Engineer: The target is UPF0178 protein E7547_10240 from Oscillospiraceae, possibly a single domain of it: MKIIIDADACPVVDIAVGIAKERNLECILVCDNTHFIQKDGAVTVIVDKGADSADCKIANLTEKSDVVITQDYGLAALVLGKGGKALNQNGLIYTDANIENLLFTRFIGKKERMAGNRTKGPKKRTAQNDADFIKAFNLCLDCN

The starting design is a 67-residue minibinder: QRREEIFREAARIVRYLMRRAKRLGFSKEEREEVFDYAKRLAKRKLRENGVDDLIEALLRSIRRYLQ

Backbone model:
């Protein structure tokens, strides 16, 4: 089991790497921009920006029982299809049910459930956001 | 009408996932795994909306997306 992080604009990299170190798990950070992210306890993979390059790398690295951290529910669906687990930075564990609903909303262009919500694109995280992620991440890791 | 919409939405889930897997360069084996998963999602969509009787027709309709 390894942890693969879609690291561009990911606010939980330090938390996830820390937990991976505590559990002695391999941790891979995938970046598709020119900014280098280097963390003690993780291997950084840099891909050329554009054309799903990070998505492609994450998908190809993912094996059965791996855990992927990503905001991209389309990528998360493919991870689930390969027998992996996935969650986002806010502690949403991707399941068959919520992936289906996210894809349905995408097809009808419905964005209203985000329009009245203050959590859209938060720049400043709270302790609760981190706590929600930690709980979800440990659940994903414990169920192997 | 509504049943037909649910059927199309379920088929779109399969089409979306299969097209993305192909674009990302998945092997034939990996695309077969994704297809099996996508079928499960689409069948769940039909069951949750009370149109289980359309599952056989759905399976026939989506076969082309495995290509």
């Amino acid at each position: 089991m390894k942890i693969i992080i879609d690291a561009d604009a990911c606010p939980v990299v330090d938390i996830a790497v820390g937990i991976a170190k505590e559990r002695n798990l391999e941790c891979i950070l995938v970046c598709d921009n020119t900014h280098f992210i280097q963390k003690d306890g993780a291997v950084t993979v840099i891909v050329d920006k554009g054309a799903d390059s990070a998505d492609c790398k994450i998908a190809n690295l993912t094996e059965k029982s791996d855990v992927v951290i990503t905001q991209d529910y389309g990528l998360a669906a493919l991870v689930l299809g390969k027998g992996g687990k996935a969650l986002n930075q806010n502690g949403l564990i991707y399941t068959d049910a919520n992936i289906e609903n996210l894809l349905f909303t995408r097809f009808i262009g419905k964005k209203e459930r985000m329009a009245g919500n203050r959590t859209k694109g938060p720049k400043k995280r709270t302790a609760q956001n981190d706590a929600d992620f930690i709980k979800a991440f440990n659940l994903c890791l414990d169920c192997n | 009408q509504r049943r037909e919409e649910i059927f199309r939405e379920a088929a779109r889930i399969v089409r979306y996932l299969m097209r993305r897997a192909k674009r990302l360069g998945f092997s034939k084996e990996e695309r077969e795994e994704v297809f099996d998963y996508a079928k499960r999602l689409a069948k769940r969509k039909l069951r949750e909306n009370g149109v289980d009787d359309l599952i056989e027709a759905l399976l026939r309709s989506i076969r082309r997306y495995l290509q």

What does the site look like?

Analyst: The structures and binding effects here are all computed, so they are plausible estimates rather than measurements. The target offers a mostly helical surface, with nonpolar L78, L103, F104 and F107 alongside acidic D55, D72, D96 and E100 and basic K82. The binder meets it with helices 1 and 2 and the loop between them.

Engineer: Each variant is made from the best design so far, the incumbent, and compared with it. What does Y16E in binder helix 1 do?

Analyst: It is predicted to be damaging. The tyrosine lies against target G74, L103 and F107, and the variant has no reliable placement. A charged glutamate is probably a poor substitute for a ring covering nonpolar surface.

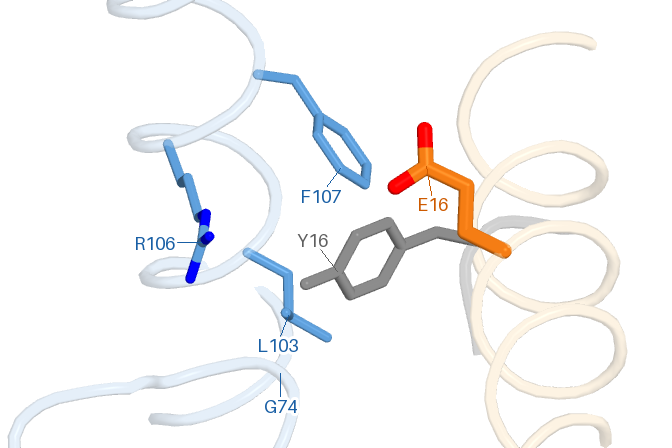
Y16E is shown with the old side chain in gray, the new one in orange, and target G74, L103, R106 and F107 in blue. These views use one predicted model apiece and draw its polar contacts as dashes; some don't hold up in repeat predictions, and the text doesn't count them.

Engineer: What about L41R, in helix 2?

Analyst: The modelled interaction gets much weaker. The leucine rests against target D96. Arginine might seem a natural partner for that acid, but no convincing complex emerges, perhaps because the space suits a compact, nonpolar side chain.

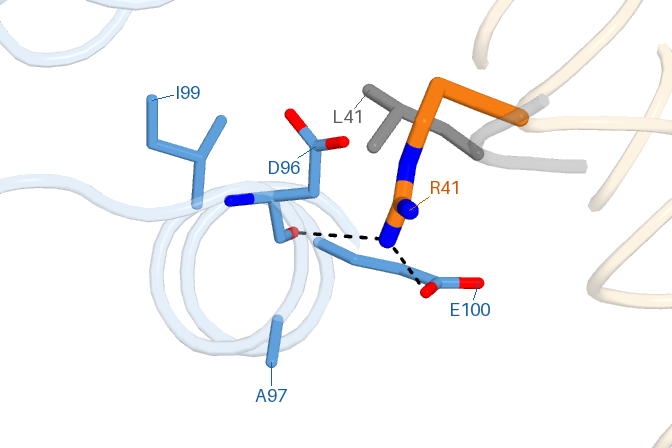
L41R is shown with target D96, A97, I99 and E100.

Engineer: And R12T in helix 1 with R44Y in helix 2?

Analyst: The predicted effect is strongly negative. Binder R12 leans on target F107, while binder R44 only grazes target D96 and A97. The variant's placement is uncertain, and the two mutations' effects cannot be separated.

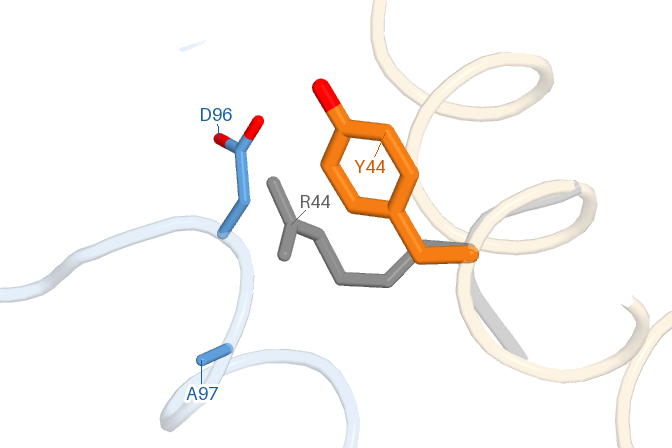
R44Y, overlaid on the earlier design's pose, appears with target D96 and A97.

Engineer: How does L41K fare?

Analyst: It is expected to reduce affinity sharply. No dependable arrangement replaces the leucine's packing against target D96. Lysine and arginine behave alike here, suggesting that a nearby acid does not repay the cost of partly burying a charge.

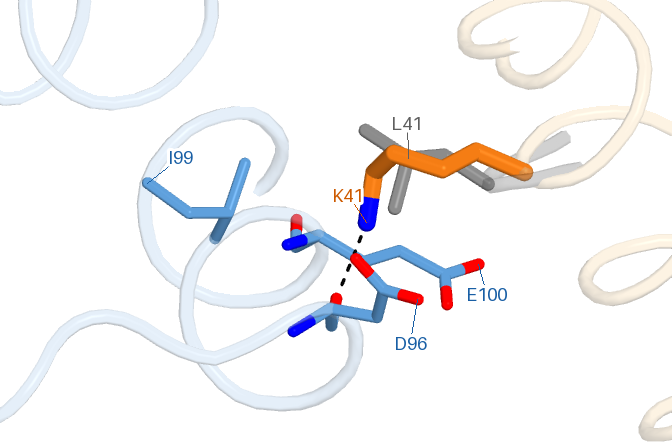
L41K is drawn beside target D96, I99 and E100.

Engineer: What happens with A21L, in helix 1?

Analyst: That variant is inferior by the score. The alanine just brushes target L78. Leucine could in principle reach further, but the binder no longer settles clearly on the target, so there may be little spare room.

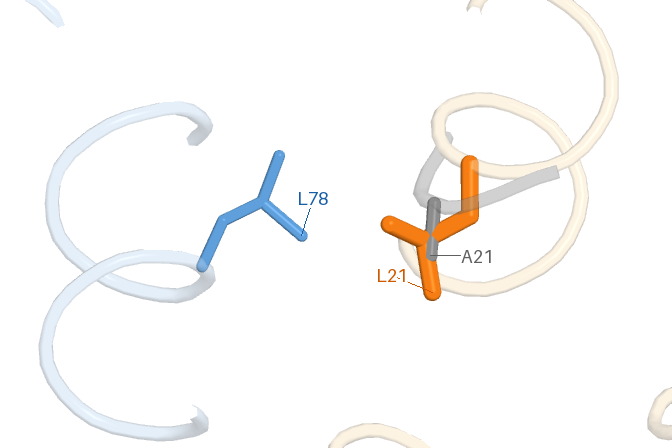
A21L is shown near target L78.

Engineer: And R44F?

Analyst: It is predicted to be highly damaging. The arginine makes only glancing contact with target D96 and A97, and the phenylalanine cannot be placed reliably, so contacts explain little. Positive charge may matter near this acidic stretch.

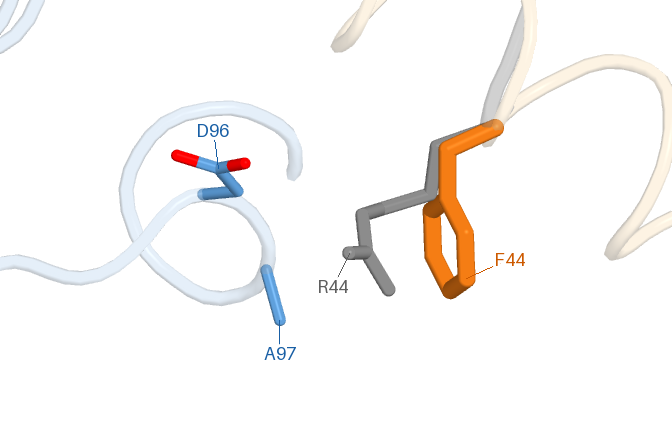
R44F, superimposed on the earlier design's pose, appears with target D96 and A97.

Engineer: What about Y37V and R40K, both in helix 2?

Analyst: Together they make the modelled interaction far weaker. Binder Y37 sits against target L80, G81 and D96 and hydrogen-bonds to D96, whereas binder R40 has no consistent partner. The new geometry is uncertain. Valine lacks both the ring and the hydroxyl, making Y37V the likelier cause, though it is not isolated.

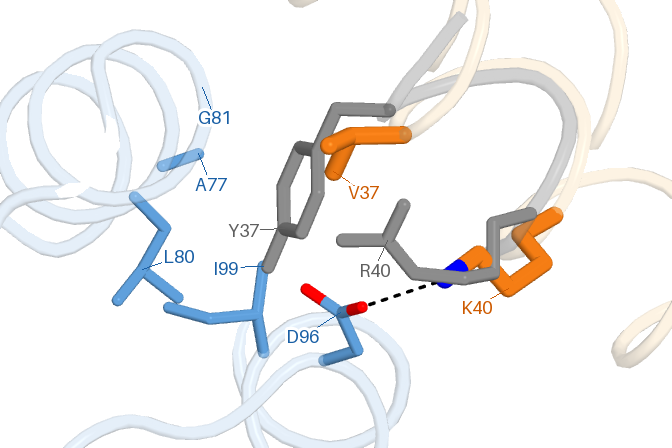
Y37V and R40K are shown with target A77, L80, G81, D96 and I99.

Engineer: What do E9Q and L24A do in helix 1?

Analyst: They are expected to enhance affinity greatly, and this variant becomes the incumbent. Binder Q9 keeps the glutamate's contact with target F104. Binder L24 lies against target D52, D55 and C56, while A24 keeps C56 and adds a backbone hydrogen bond to target N60. Elsewhere, binder L17 gains target A77, and binder V34 loses its packing against target L78.

Alanine may let the helix seat better, and glutamine removes a negative charge facing an acid-rich site, but neither mutation can be credited alone.

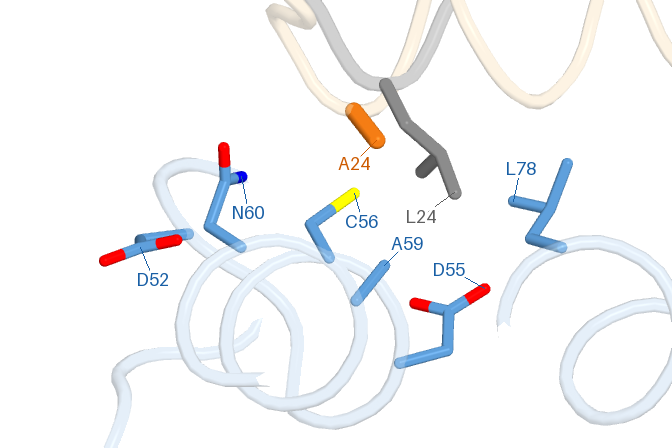
L24A is shown with target D52, D55, C56, A59, N60 and L78.

Engineer: With those two carried forward, how does Y37E compare?

Analyst: It is far inferior by the score. The tyrosine's packing on target L80, G81 and D96 gives way to an ill-defined complex. Glutamate would put a negative charge where the hydroxyl bonds to D96. Both replacements tried here remove the ring and hydroxyl, which suggests those features matter.

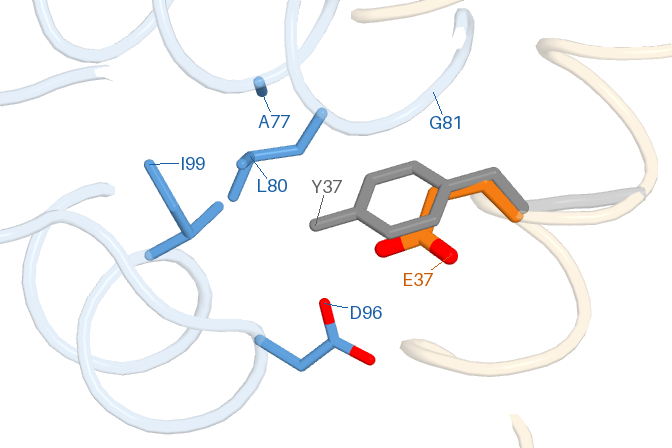
Y37E, overlaid on the earlier design's pose, appears with target A77, L80, G81, D96 and I99.

Engineer: And Y16Q with its helix 1 neighbor L17T?

Analyst: The pair is predicted to be severely damaging. In the incumbent, binder Y16 covers target G74 and L103, and binder L17 meets target A77. The glutamine reaches only target F107, and the threonine merely skims target L78. Helix 2 gains contacts with target G81, I99 and the D96 backbone, but these apparently cannot offset the lost nonpolar packing.

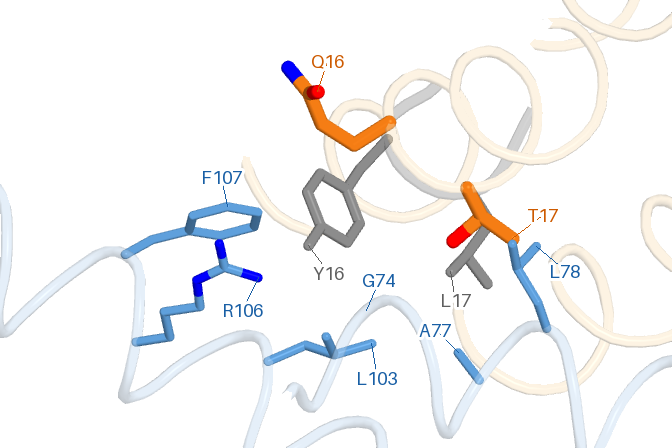
Y16Q and L17T are drawn with target G74, A77, L78, L103, R106 and F107.

Engineer: What about R12F with L17Y?

Analyst: Predicted affinity is greatly reduced. Binder R12 and L17 contact target F107 and A77 respectively, and the variant finds no trustworthy fit. Tyrosine may be too bulky for the leucine's place, though R12F could also contribute.

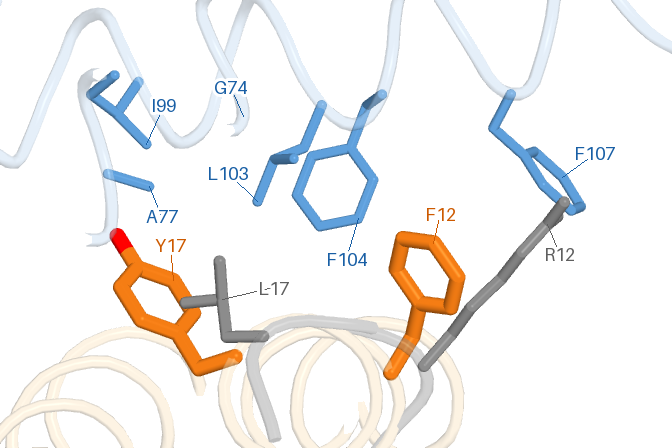
L17Y and R12F appear with target G74, A77, I99, L103, F104 and F107.

Engineer: How do A21E and L41F fare together?

Analyst: The modelled interaction weakens a great deal. Binder A21 lies at the edge of target L78, binder L41 rests on target D96, and neither replacement can be located with confidence. A charge beside the target's leucine or a rigid ring at binder position 41 could be responsible.

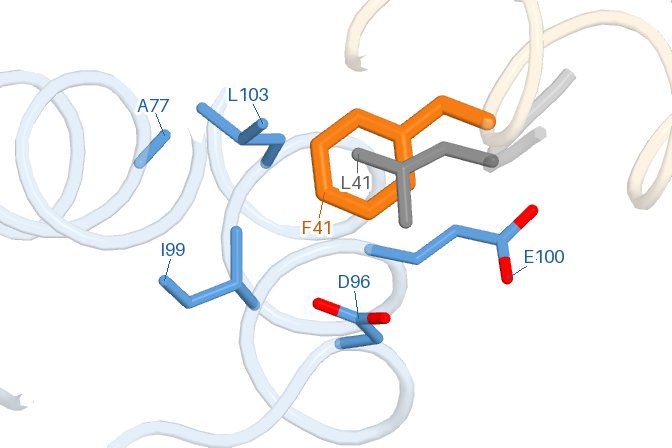
L41F is shown with target A77, D96, I99, E100 and L103.

Engineer: And R12L with L17Q?

Analyst: The predicted effect is very negative. The incumbent's contacts with target F107 and A77 have no clear counterpart, since the binding mode is unresolved. Glutamine may be too polar for binder position 17, although every change tried there comes with a second mutation.

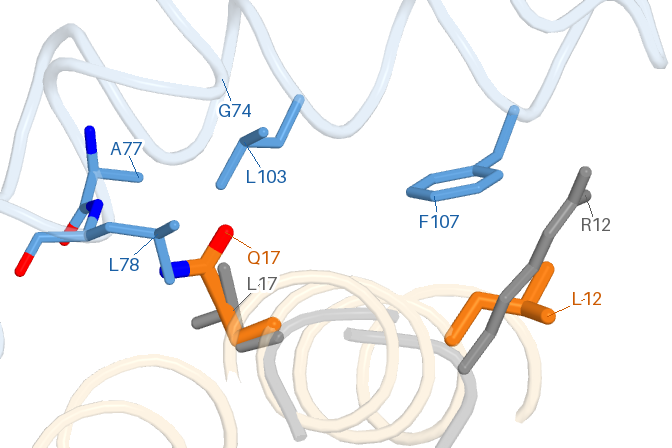
L17Q and R12L are drawn with target G74, A77, L78, L103 and F107.

Engineer: What about R12V with E48A, in helix 2?

Analyst: This variant is expected to reduce affinity. Valine keeps the arginine's contact with target F107. Alanine removes a negative charge near target E100 but makes no lasting contact itself, and binder L41 gains target I99. Those changes look harmless or helpful, so the contacts do not explain the result.

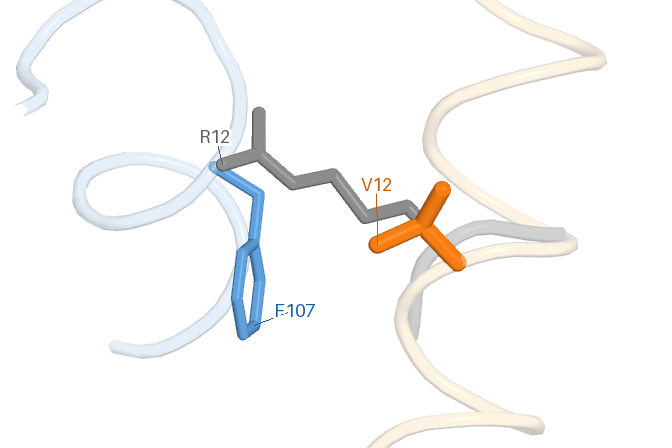
R12V is shown beside target F107.

Engineer: What does A24I with R44Y do?

Analyst: It is much inferior by the score. In the incumbent, binder A24 touches target C56 and hydrogen-bonds to N60, while binder R44 now meets target A97 and forms a salt bridge with E100. The variant has no credible docking arrangement. Branched isoleucine may crowd the alanine's spot, and tyrosine cannot keep the salt bridge, so either could hurt.

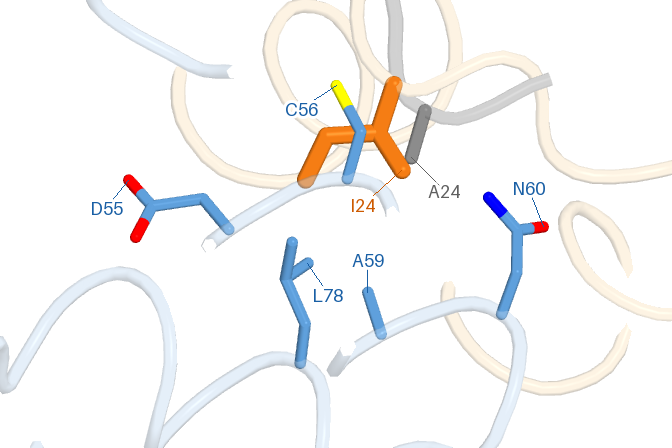
A24I appears with target D55, C56, A59, N60 and L78.

Engineer: And R44V alone?

Analyst: The modelled interaction gets far weaker. Valine makes no sustained contact, losing both the packing on target A97 and the salt bridge with E100. Every replacement tried here is uncharged, and all those variants fare poorly, consistent with a preference for a long, positive side chain.

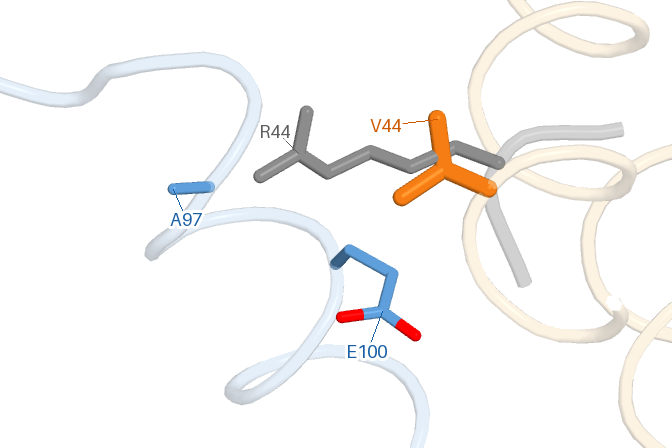
R44V is drawn with target A97 and E100.

Engineer: How about R20H, in helix 1?

Analyst: The predicted effect is negative. Arginine forms salt bridges with target D55 and D72 and lies along G74 and L78. Histidine keeps only L78, presumably because it is shorter and mostly neutral. Binder I13 and L41 pick up target E100 and I99 respectively, without making up the difference.

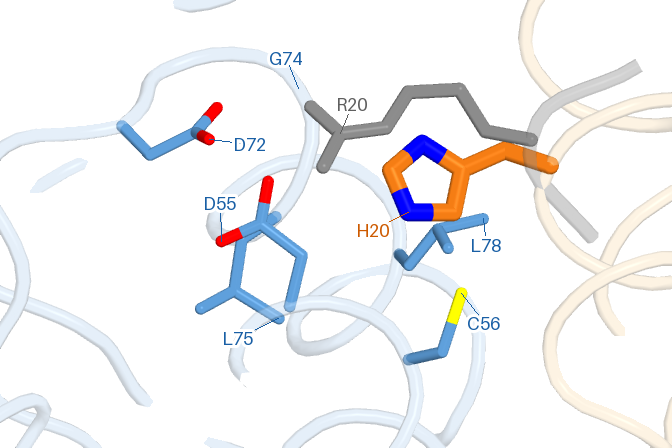
R20H is shown with target D55, C56, D72, G74, L75 and L78.

Engineer: And V34I, in helix 2?

Analyst: It is predicted to be advantageous, and the variant becomes the incumbent. Valine hardly reaches target L78, whereas isoleucine fits against both L78 and G81. The extra carbon probably fills a small gap while keeping the same branched, nonpolar character.

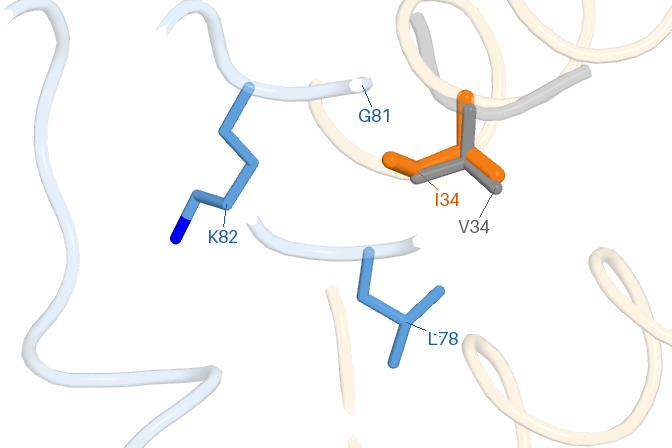
V34I appears with target L78, G81 and K82.

Engineer: Which design is best overall?

Analyst: The one carrying E9Q, L24A and V34I. It is far superior to the start by the score, and its interface is predicted with confidence.

Its sequence is: QRREEIFRQAARIVRYLMRRAKRAGFSKEEREEIFDYAKRLAKRKLRENGVDDLIEALLRSIRRYLQ

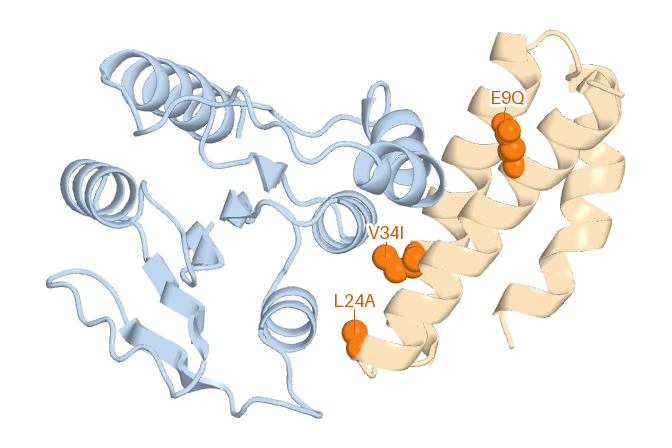
The whole final complex shows the target in pale blue and the binder in pale orange, with side chains that differ from the start as orange spheres.

Engineer: What does this target want from a binder?

Analyst: The predictions favor closely fitted nonpolar packing. Binder Y16 covers target G74, L103 and F107, binder L17 meets target A77, and binder I34 and F26 contact target L78, though F26 is never varied. Binder Y37 supplies a ring against target L80 and G81 plus a hydrogen bond to D96, and binder L41 fits against target D96 and I99.

Around that packing, they favor arginine at binder position 20, paired with target D55 and D72, and at 44, near target A97. In the final model, however, the salt bridge to target E100 comes from binder K45. Alanine appears to suit binder positions 21 and 24, with the evidence for A24 tied to the accompanying Q9.

The predictions argue against glutamate at binder positions 16 and 37, positive charge at 41, added bulk at 21, and giving up R20 or R44. Paired mutations also cast doubt on replacing binder R12 or L17, or enlarging A24. A nearby target acid is not enough reason to add a positive charge, because the side chain must also suit the space.